Fitting a nanobody to a VRR-NUC domain-containing protein

The site on this VRR-NUC domain-containing protein posed a mixed chemical problem. Acidic side chains, a strand with accessible backbone groups and an aromatic patch lay close together, so a binder had to cover nonpolar surface while finding partners for any polar groups it took out of water. All structures and outcomes described here were computed predictions, untested by experiment.

Target sequence: MTTPEGQNTLFLKQACKKLGITAFKLGFEGTVGAPDWLLMRDGRHILIELKAKKGRLSPQQQRMIRTLEDEGAFEVFVCHDTDSIKTAICWGLFGGVNVTRDL

Starting nanobody sequence: EVQLVESGGGVVQPGRSLRLSCAASGFTISDYHMHWVRQAPGKGLEWIGNILRSGYTRYNPSLKSLVTISRDDSTNTLYLQMNSLRAEDTAIYYCARITSSGGDYDDRDTAHPYWGKGTLVTVSS

This is the structural model for those sequences.
């Protein structure tokens, strides 16, 4: 059985495969609070933090996200469900085109 | 209530420049990543670029030399400067806020798109 968070991970991976998005699971050695996923396509990249429906960002995650945005110019999306994952993909990688309608 | 109102569109001759505005209300514009997109008649949505909360800008490579995104935090307004306009730049132009990574990180702030009604730019001789 998969958890709701595991179901979001499976959805993300399947969506990336179908849409030609390169996806890597992230961890920063020696550092806590890294976003879960790096997604890349056609010179665009975004970071995704997957949370369970009621999951909260830890203080360490909040600081890491701020650092990535302020120092690295990353776009970081926090996603709690498949709808927010779709929003991140469409707007982050496809300029707002709804490429997820058939997922 | 989050609102975005685009303005500054109109009819312009090829080769000219135009600056579009996006007035934001209900949030502080410098707390969010902001985007410009456009939709030409009969075409899909095309991403122009964005300005990150930090002030870094990113552009669609095909438009990079023709556009500049900026913002004025004191007036809570986003701008799109477009130069050397061509007939294919005829489109409805939209600004959008689509990230939940604003100044107050709340784990209930998930990715959600907000965008306006757009402003029409017609490039015609």
């Amino acid at each position: 059985m998969t958890t709701p968070e595991g179901q979001n991970t499976l959805f993300l991976k399947q969506a990336c495969k179908k849409l030609g998005i390169t996806a890597f699971k992230l961890g920063f050695e020696g550092t806590v609070g890294a976003p879960d996923w790096l997604l890349m396509r056609d010179g665009r990249h975004i970071l995704i933090e997957l949370k369970a429906k009621k999951g909260r960002l830890s203080p360490q995650q909040q600081r890491m996200i701020r650092t990535l945005e302020d120092e690295g110019a990353f776009e970081v999306f926090v996603c709690h469900d498949t709808d927010s994952i779709k929003t991140a993909i469409c707007w982050g990688l496809f300029g707002g085109v709804n490429v997820t309608r058939d997922l | 209530e989050v609102q975005l109102v685009e303005s500054g569109g109109g009819v312009v001759q090829p080769g000219r420049s135009l600056r579009l505005s996006c007035a934001a209300s209900g949030f502080t514009i410098s707390d969010y990543h902001m985007h410009w997109v456009r939709q030409a008649p009969g075409k899909g949505l095309e991403w122009i670029g964005n300005i990150l909360r930090s002030g870094y800008t990113r552009y669609n490579p095909s438009l990079k030399s023709l556009v500049t995104i900026s913002r004025d935090d004191s007036t809570n307004t986003l701008y799109l400067q477009m130069n050397s306009l061509r007939a294919e730049d005829t489109a409805i132009y939209y600004c959008a806020r689509i990230t939940s990574s604003g100044g107050d990180y709340d784990d209930r702030d998930t990715a959600h798109p907000y965008w306006g009604k757009g402003t029409l730019v017609t490039v015609s001789s």

Numbering is sequential along each chain, not by an antibody scheme, and residues are the nanobody's unless assigned to the target. Initially, CDR1 and CDR2 faced target E69, D70 and E75, CDR3 followed the target strand V76–V78, and framework and CDR3 side chains surrounded target W91. Each variant was made from and compared with the running best, and only improvements were carried forward.

H33K/D107T was predicted to be harmful. H33 in CDR1 had rested against target E69 and E75, and D107 in CDR3 had formed a salt bridge with target R56. Although lysine might seem suited to acidic neighbours, the variant could not be placed reliably, so its contacts offered no explanation.

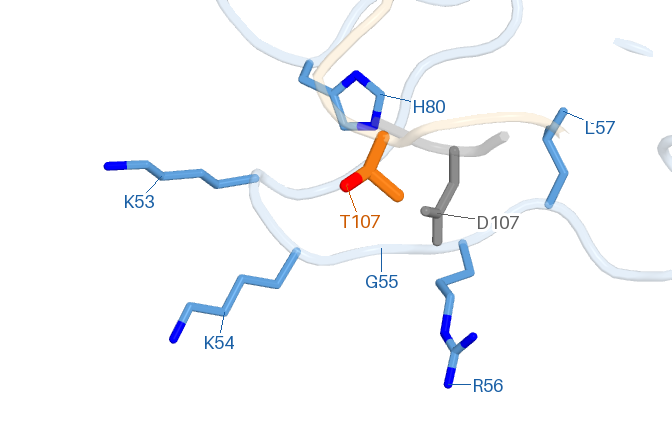
D107T overlaid on the earlier pose near target K54, R56 and H80, with the old side chain gray, the new orange and target residues blue. Each close-up shows one of several predicted models, with close polar atoms joined by dashes; some don't hold up in repeat predictions, and the text doesn't count them.

I98V/D107L was expected to enhance affinity and became the running best. In CDR3, the smaller V98 still touched target W91, while L107 exchanged the salt bridge for packing against target K54, whose long side chain offers nonpolar surface. Among other rearrangements, R58 gained a salt bridge with target E75. Neither edit could be credited alone.

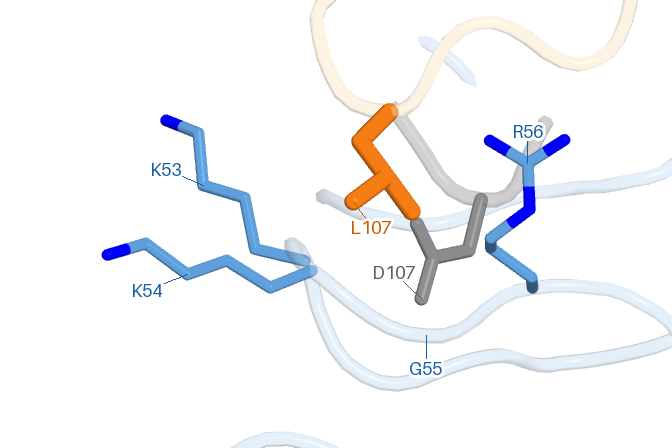
D107L near target K54 and R56, with the old binder overlaid on the new pose.

With H33Y, the modelled interface improved, and the edit was kept. Histidine had only grazed the target, whereas tyrosine packed against target E69, E75 and F77 and hydrogen-bonded to target E69 and the backbone of target V76. Its longer reach and hydroxyl probably suited this meeting point of polar and aromatic surfaces.

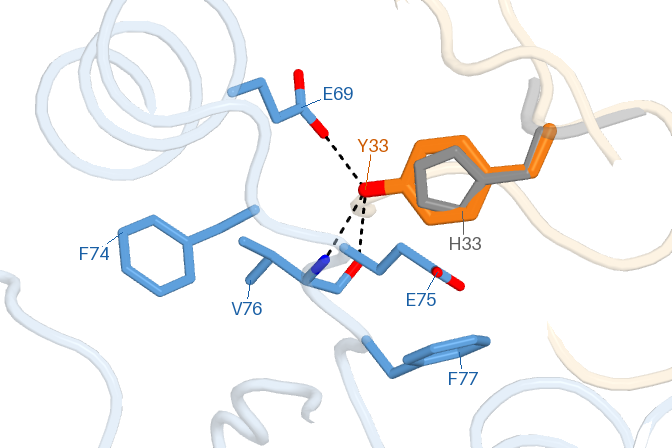
H33Y among target E69, E75, V76 and F77.

H35Y in CDR1 was predicted to be harmless but brought no gain. Both rings lay against target W91, suggesting that histidine already provided the useful contact.

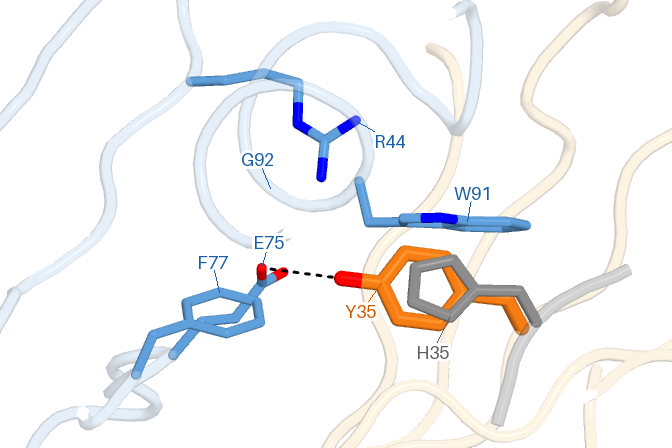
H35Y near target E75, F77 and W91.

V98M/D109Y in CDR3 was expected to reduce affinity sharply. Methionine reached target F77 as well as W91, while Y109 found no stable partner where aspartate had brushed target K54. Elsewhere, L45 left target G96, and S101 lost its hydrogen bond to target E69. The added bulk may have disturbed the surrounding fit.

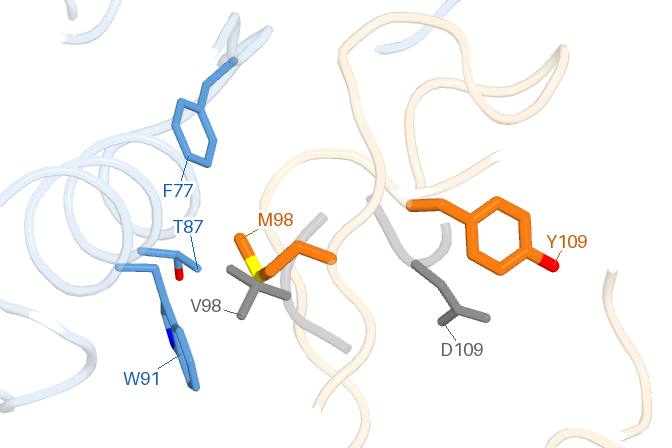
V98M/D109Y with target F77, T87 and W91.

Y33H/L107D, which restored two starting residues, was expected to be a much weaker binder. H33 still bonded to target E69 but lacked tyrosine's packing and its bond to the target backbone. D107 lost the backbone hydrogen bond that leucine had by then made to target K54. The result agreed with the earlier benefit of H33Y alone.

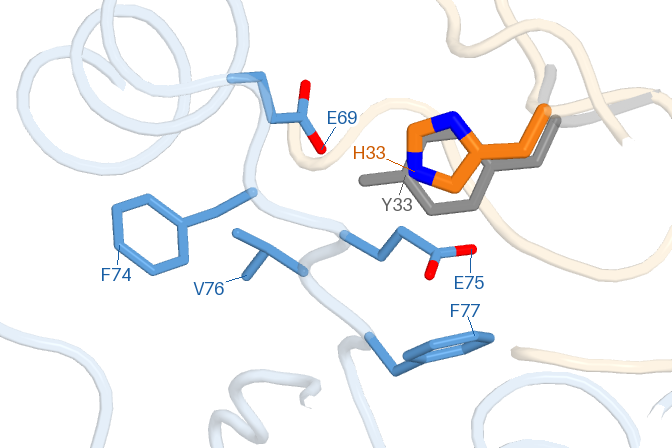
Y33H beside target E69, E75, V76 and F77.

The modelled interface deteriorated markedly with Y33R/Y56L. Arginine formed a salt bridge with target E69 and preserved most of tyrosine's contacts. In CDR2, however, L56 lacked the hydroxyl to bond with the backbone of target D70 and scarcely reached target A73. The pose also shifted, and the new charge pair apparently could not compensate.

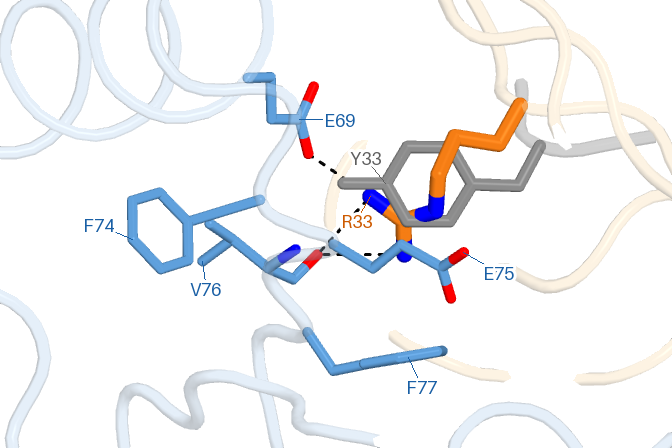
Y33R beside target E69, E75, V76 and F77.

S100G/P113V in CDR3 was predicted to be helpful and was carried forward. Serine had only skimmed target V76, whereas G100 made a main-chain hydrogen bond with the backbone of target V78. V113 retained proline's contact with target W91, and V98 gained target F77. Glycine's flexibility plausibly let the loop settle against the strand, although the edits were not separated.

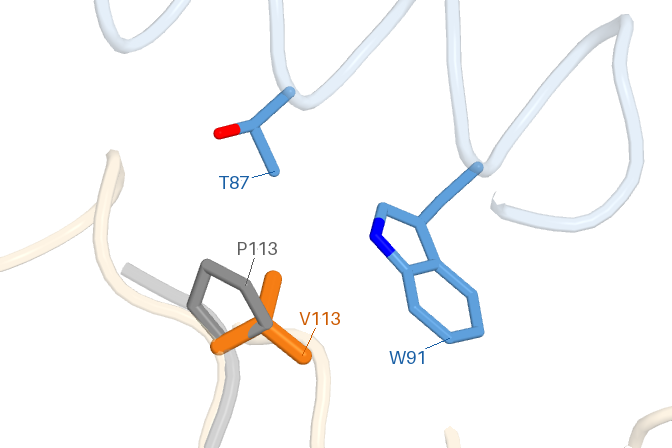
P113V near target T87 and W91.

G100F/T110I was expected to reduce affinity. F100 lost the backbone bond to target V78 and made little contact in return. Further along CDR3, I110 traded threonine's hydrogen bond to target H80 for packing against target S84. Nonpolar bulk seemed a poor substitute for these directional bonds.

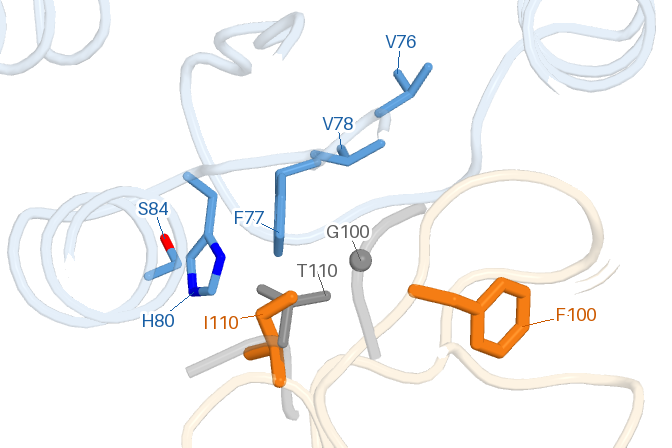
G100F/T110I with target V76, V78, H80 and S84.

R58W/G100I was expected to give a weaker binder. In CDR2, tryptophan preserved arginine's contacts with target A73 and added target H45. I100 packed against target V76 and F77, but both it and S101 lost their backbone bonds to the strand, suggesting that pairing mattered more than extra packing.

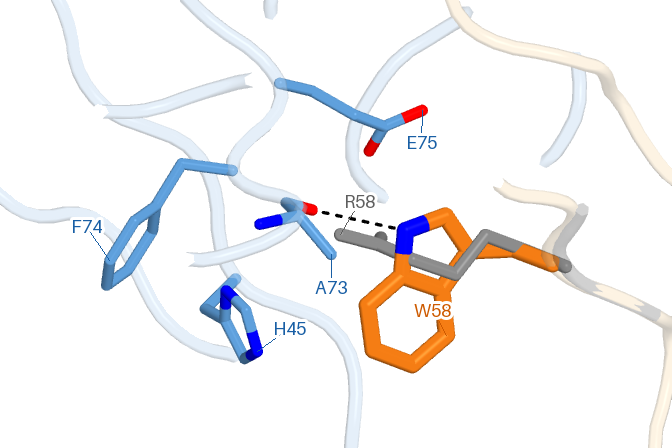
R58W near target H45, A73 and E75.

A111K left predicted affinity essentially unchanged and was not kept. Alanine in CDR3 had touched target D83 and S84 and bonded through its backbone to target T87. Lysine made no lasting contact, but H112 took over the packing, which may have offset the loss.

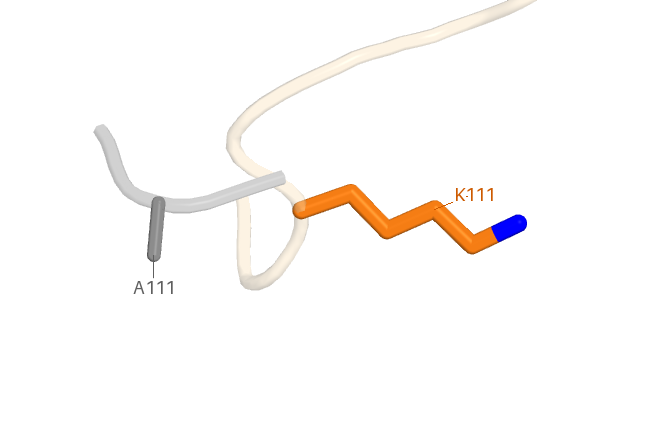
A111K, with the old binder overlaid on the new pose and no target residue close enough to draw.

G100E/Y105F was predicted to be very harmful. E100 lost the backbone bond to target V78. Y105 in CDR3 had lain against target L57 and Q62 and hydrogen-bonded to target R66, but phenylalanine held none of these contacts. The hydroxyl may have anchored the ring, or glutamate may have displaced the loop.

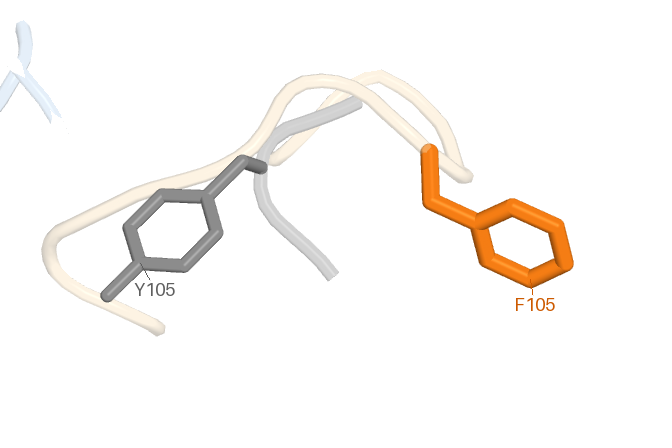
Y105F, with the old binder overlaid on the new pose and no target residue within drawing range.

With H35I/Y105T, the modelled interface deteriorated greatly. I35 still met target W91. The shorter T105 touched target Q62 and bonded to target R56 but gave up target L57 and R66, while S101 lost its bonds to target E69 and V76. The losses pointed toward CDR3 without excluding a role for H35I.

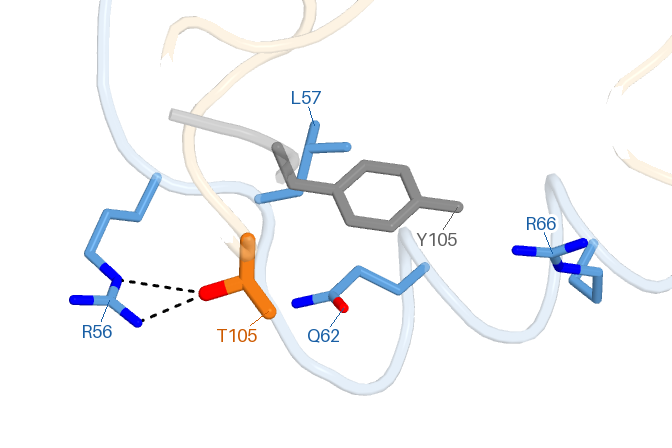
Y105T among target R56, L57, Q62 and R66.

S54M in CDR2 was predicted to be neutral, and serine stayed. Methionine rested on target D70, which serine had hardly touched, but a nonpolar chain probably gained little against an acidic residue.

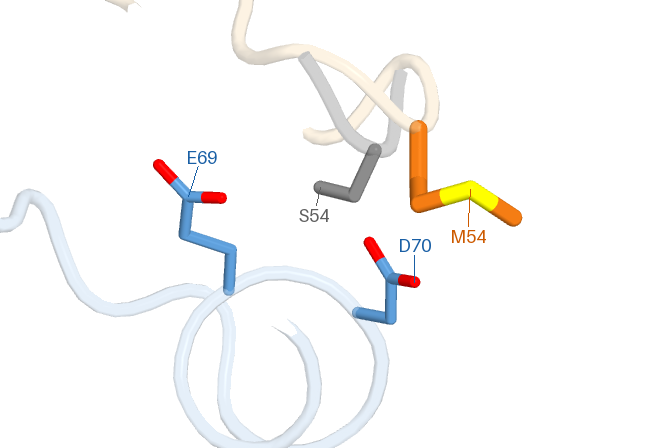
S54M beside target E69 and D70.

A large reduction in affinity was expected from V98I/T110V. I98 kept target W91 but lost target F77. V110, with a methyl replacing threonine's hydroxyl, no longer bonded to target H80. Y33 also left target F77, and S101 lost its hydrogen bonds, so these small edits appeared to unsettle a wider area.

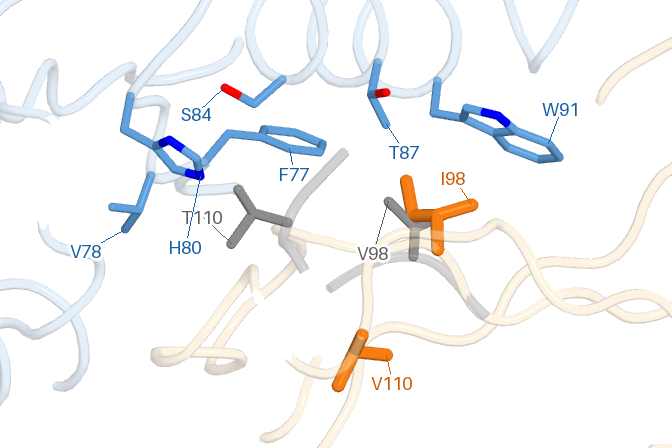
V98I/T110V with target F77, H80 and W91.

R58Q/T110D was predicted to be harmful. Glutamine retained the bond to the backbone of target A73 but not arginine's packing. D110 lost the bond to target H80, and G100 lost its pairing with target V78. Polarity alone seemed insufficient at position 110, although either edit could have been responsible.

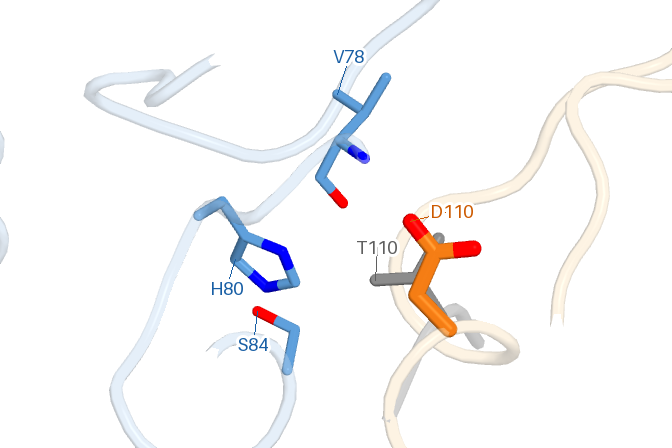
T110D near target V78, H80 and S84.

The modelled interface deteriorated with R53Y/A111S. Tyrosine in CDR2 removed a positive charge near target R66 but sacrificed the salt bridge with target E69. S111 only skirted the target helix that alanine had held, and G100 and S101 lost bonds to target V78 and E69, respectively. These losses presumably outweighed any relief of repulsion.

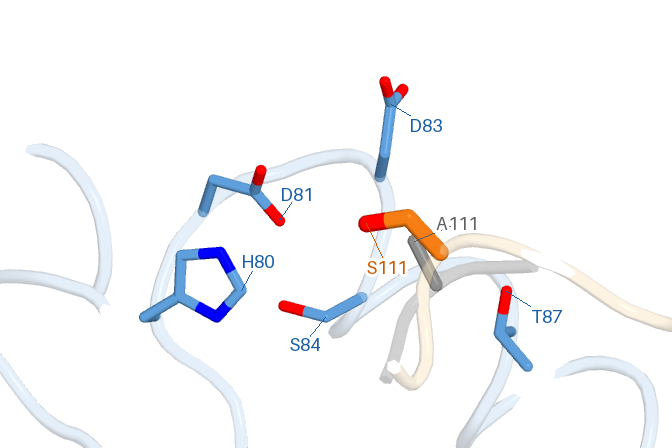
A111S near target D83, S84 and T87.

The best design overall carried H33Y/I98V/S100G/D107L/P113V. Its interface was modelled with confidence, and it was expected to be a much stronger binder than the starting nanobody.

Final sequence: EVQLVESGGGVVQPGRSLRLSCAASGFTISDYYMHWVRQAPGKGLEWIGNILRSGYTRYNPSLKSLVTISRDDSTNTLYLQMNSLRAEDTAIYYCARVTGSGGDYDLRDTAHVYWGKGTLVTVSS

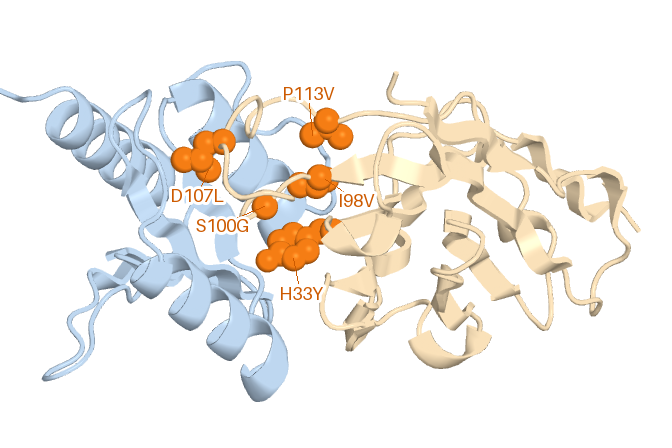
The final complex, with the target pale blue, the binder pale orange and side chains that differ from the start as orange spheres.

Overall, the predictions favored tyrosine at position 33, the only edit shown to help on its own, where it linked target E69 to the strand. They also favored G100 and S101 pairing with the backbone of target V78 and V76. Every variant that replaced G100 or lost the bond between S101 and target E69 fared worse, although each carried two edits.

Around target W91, the favored design used compact nonpolar side chains, V98 and V113, alongside framework V37 and W115. Its polar anchors included R53 for target E69, Y56 for the backbone of target D70, Y105 for target R66 and T110 for target H80. Positions 35, 54 and 111 tolerated single edits without benefit. The predictions argued against positive charge at 33, extra bulk at 98 or 100, and trading these anchors for additional nonpolar contact.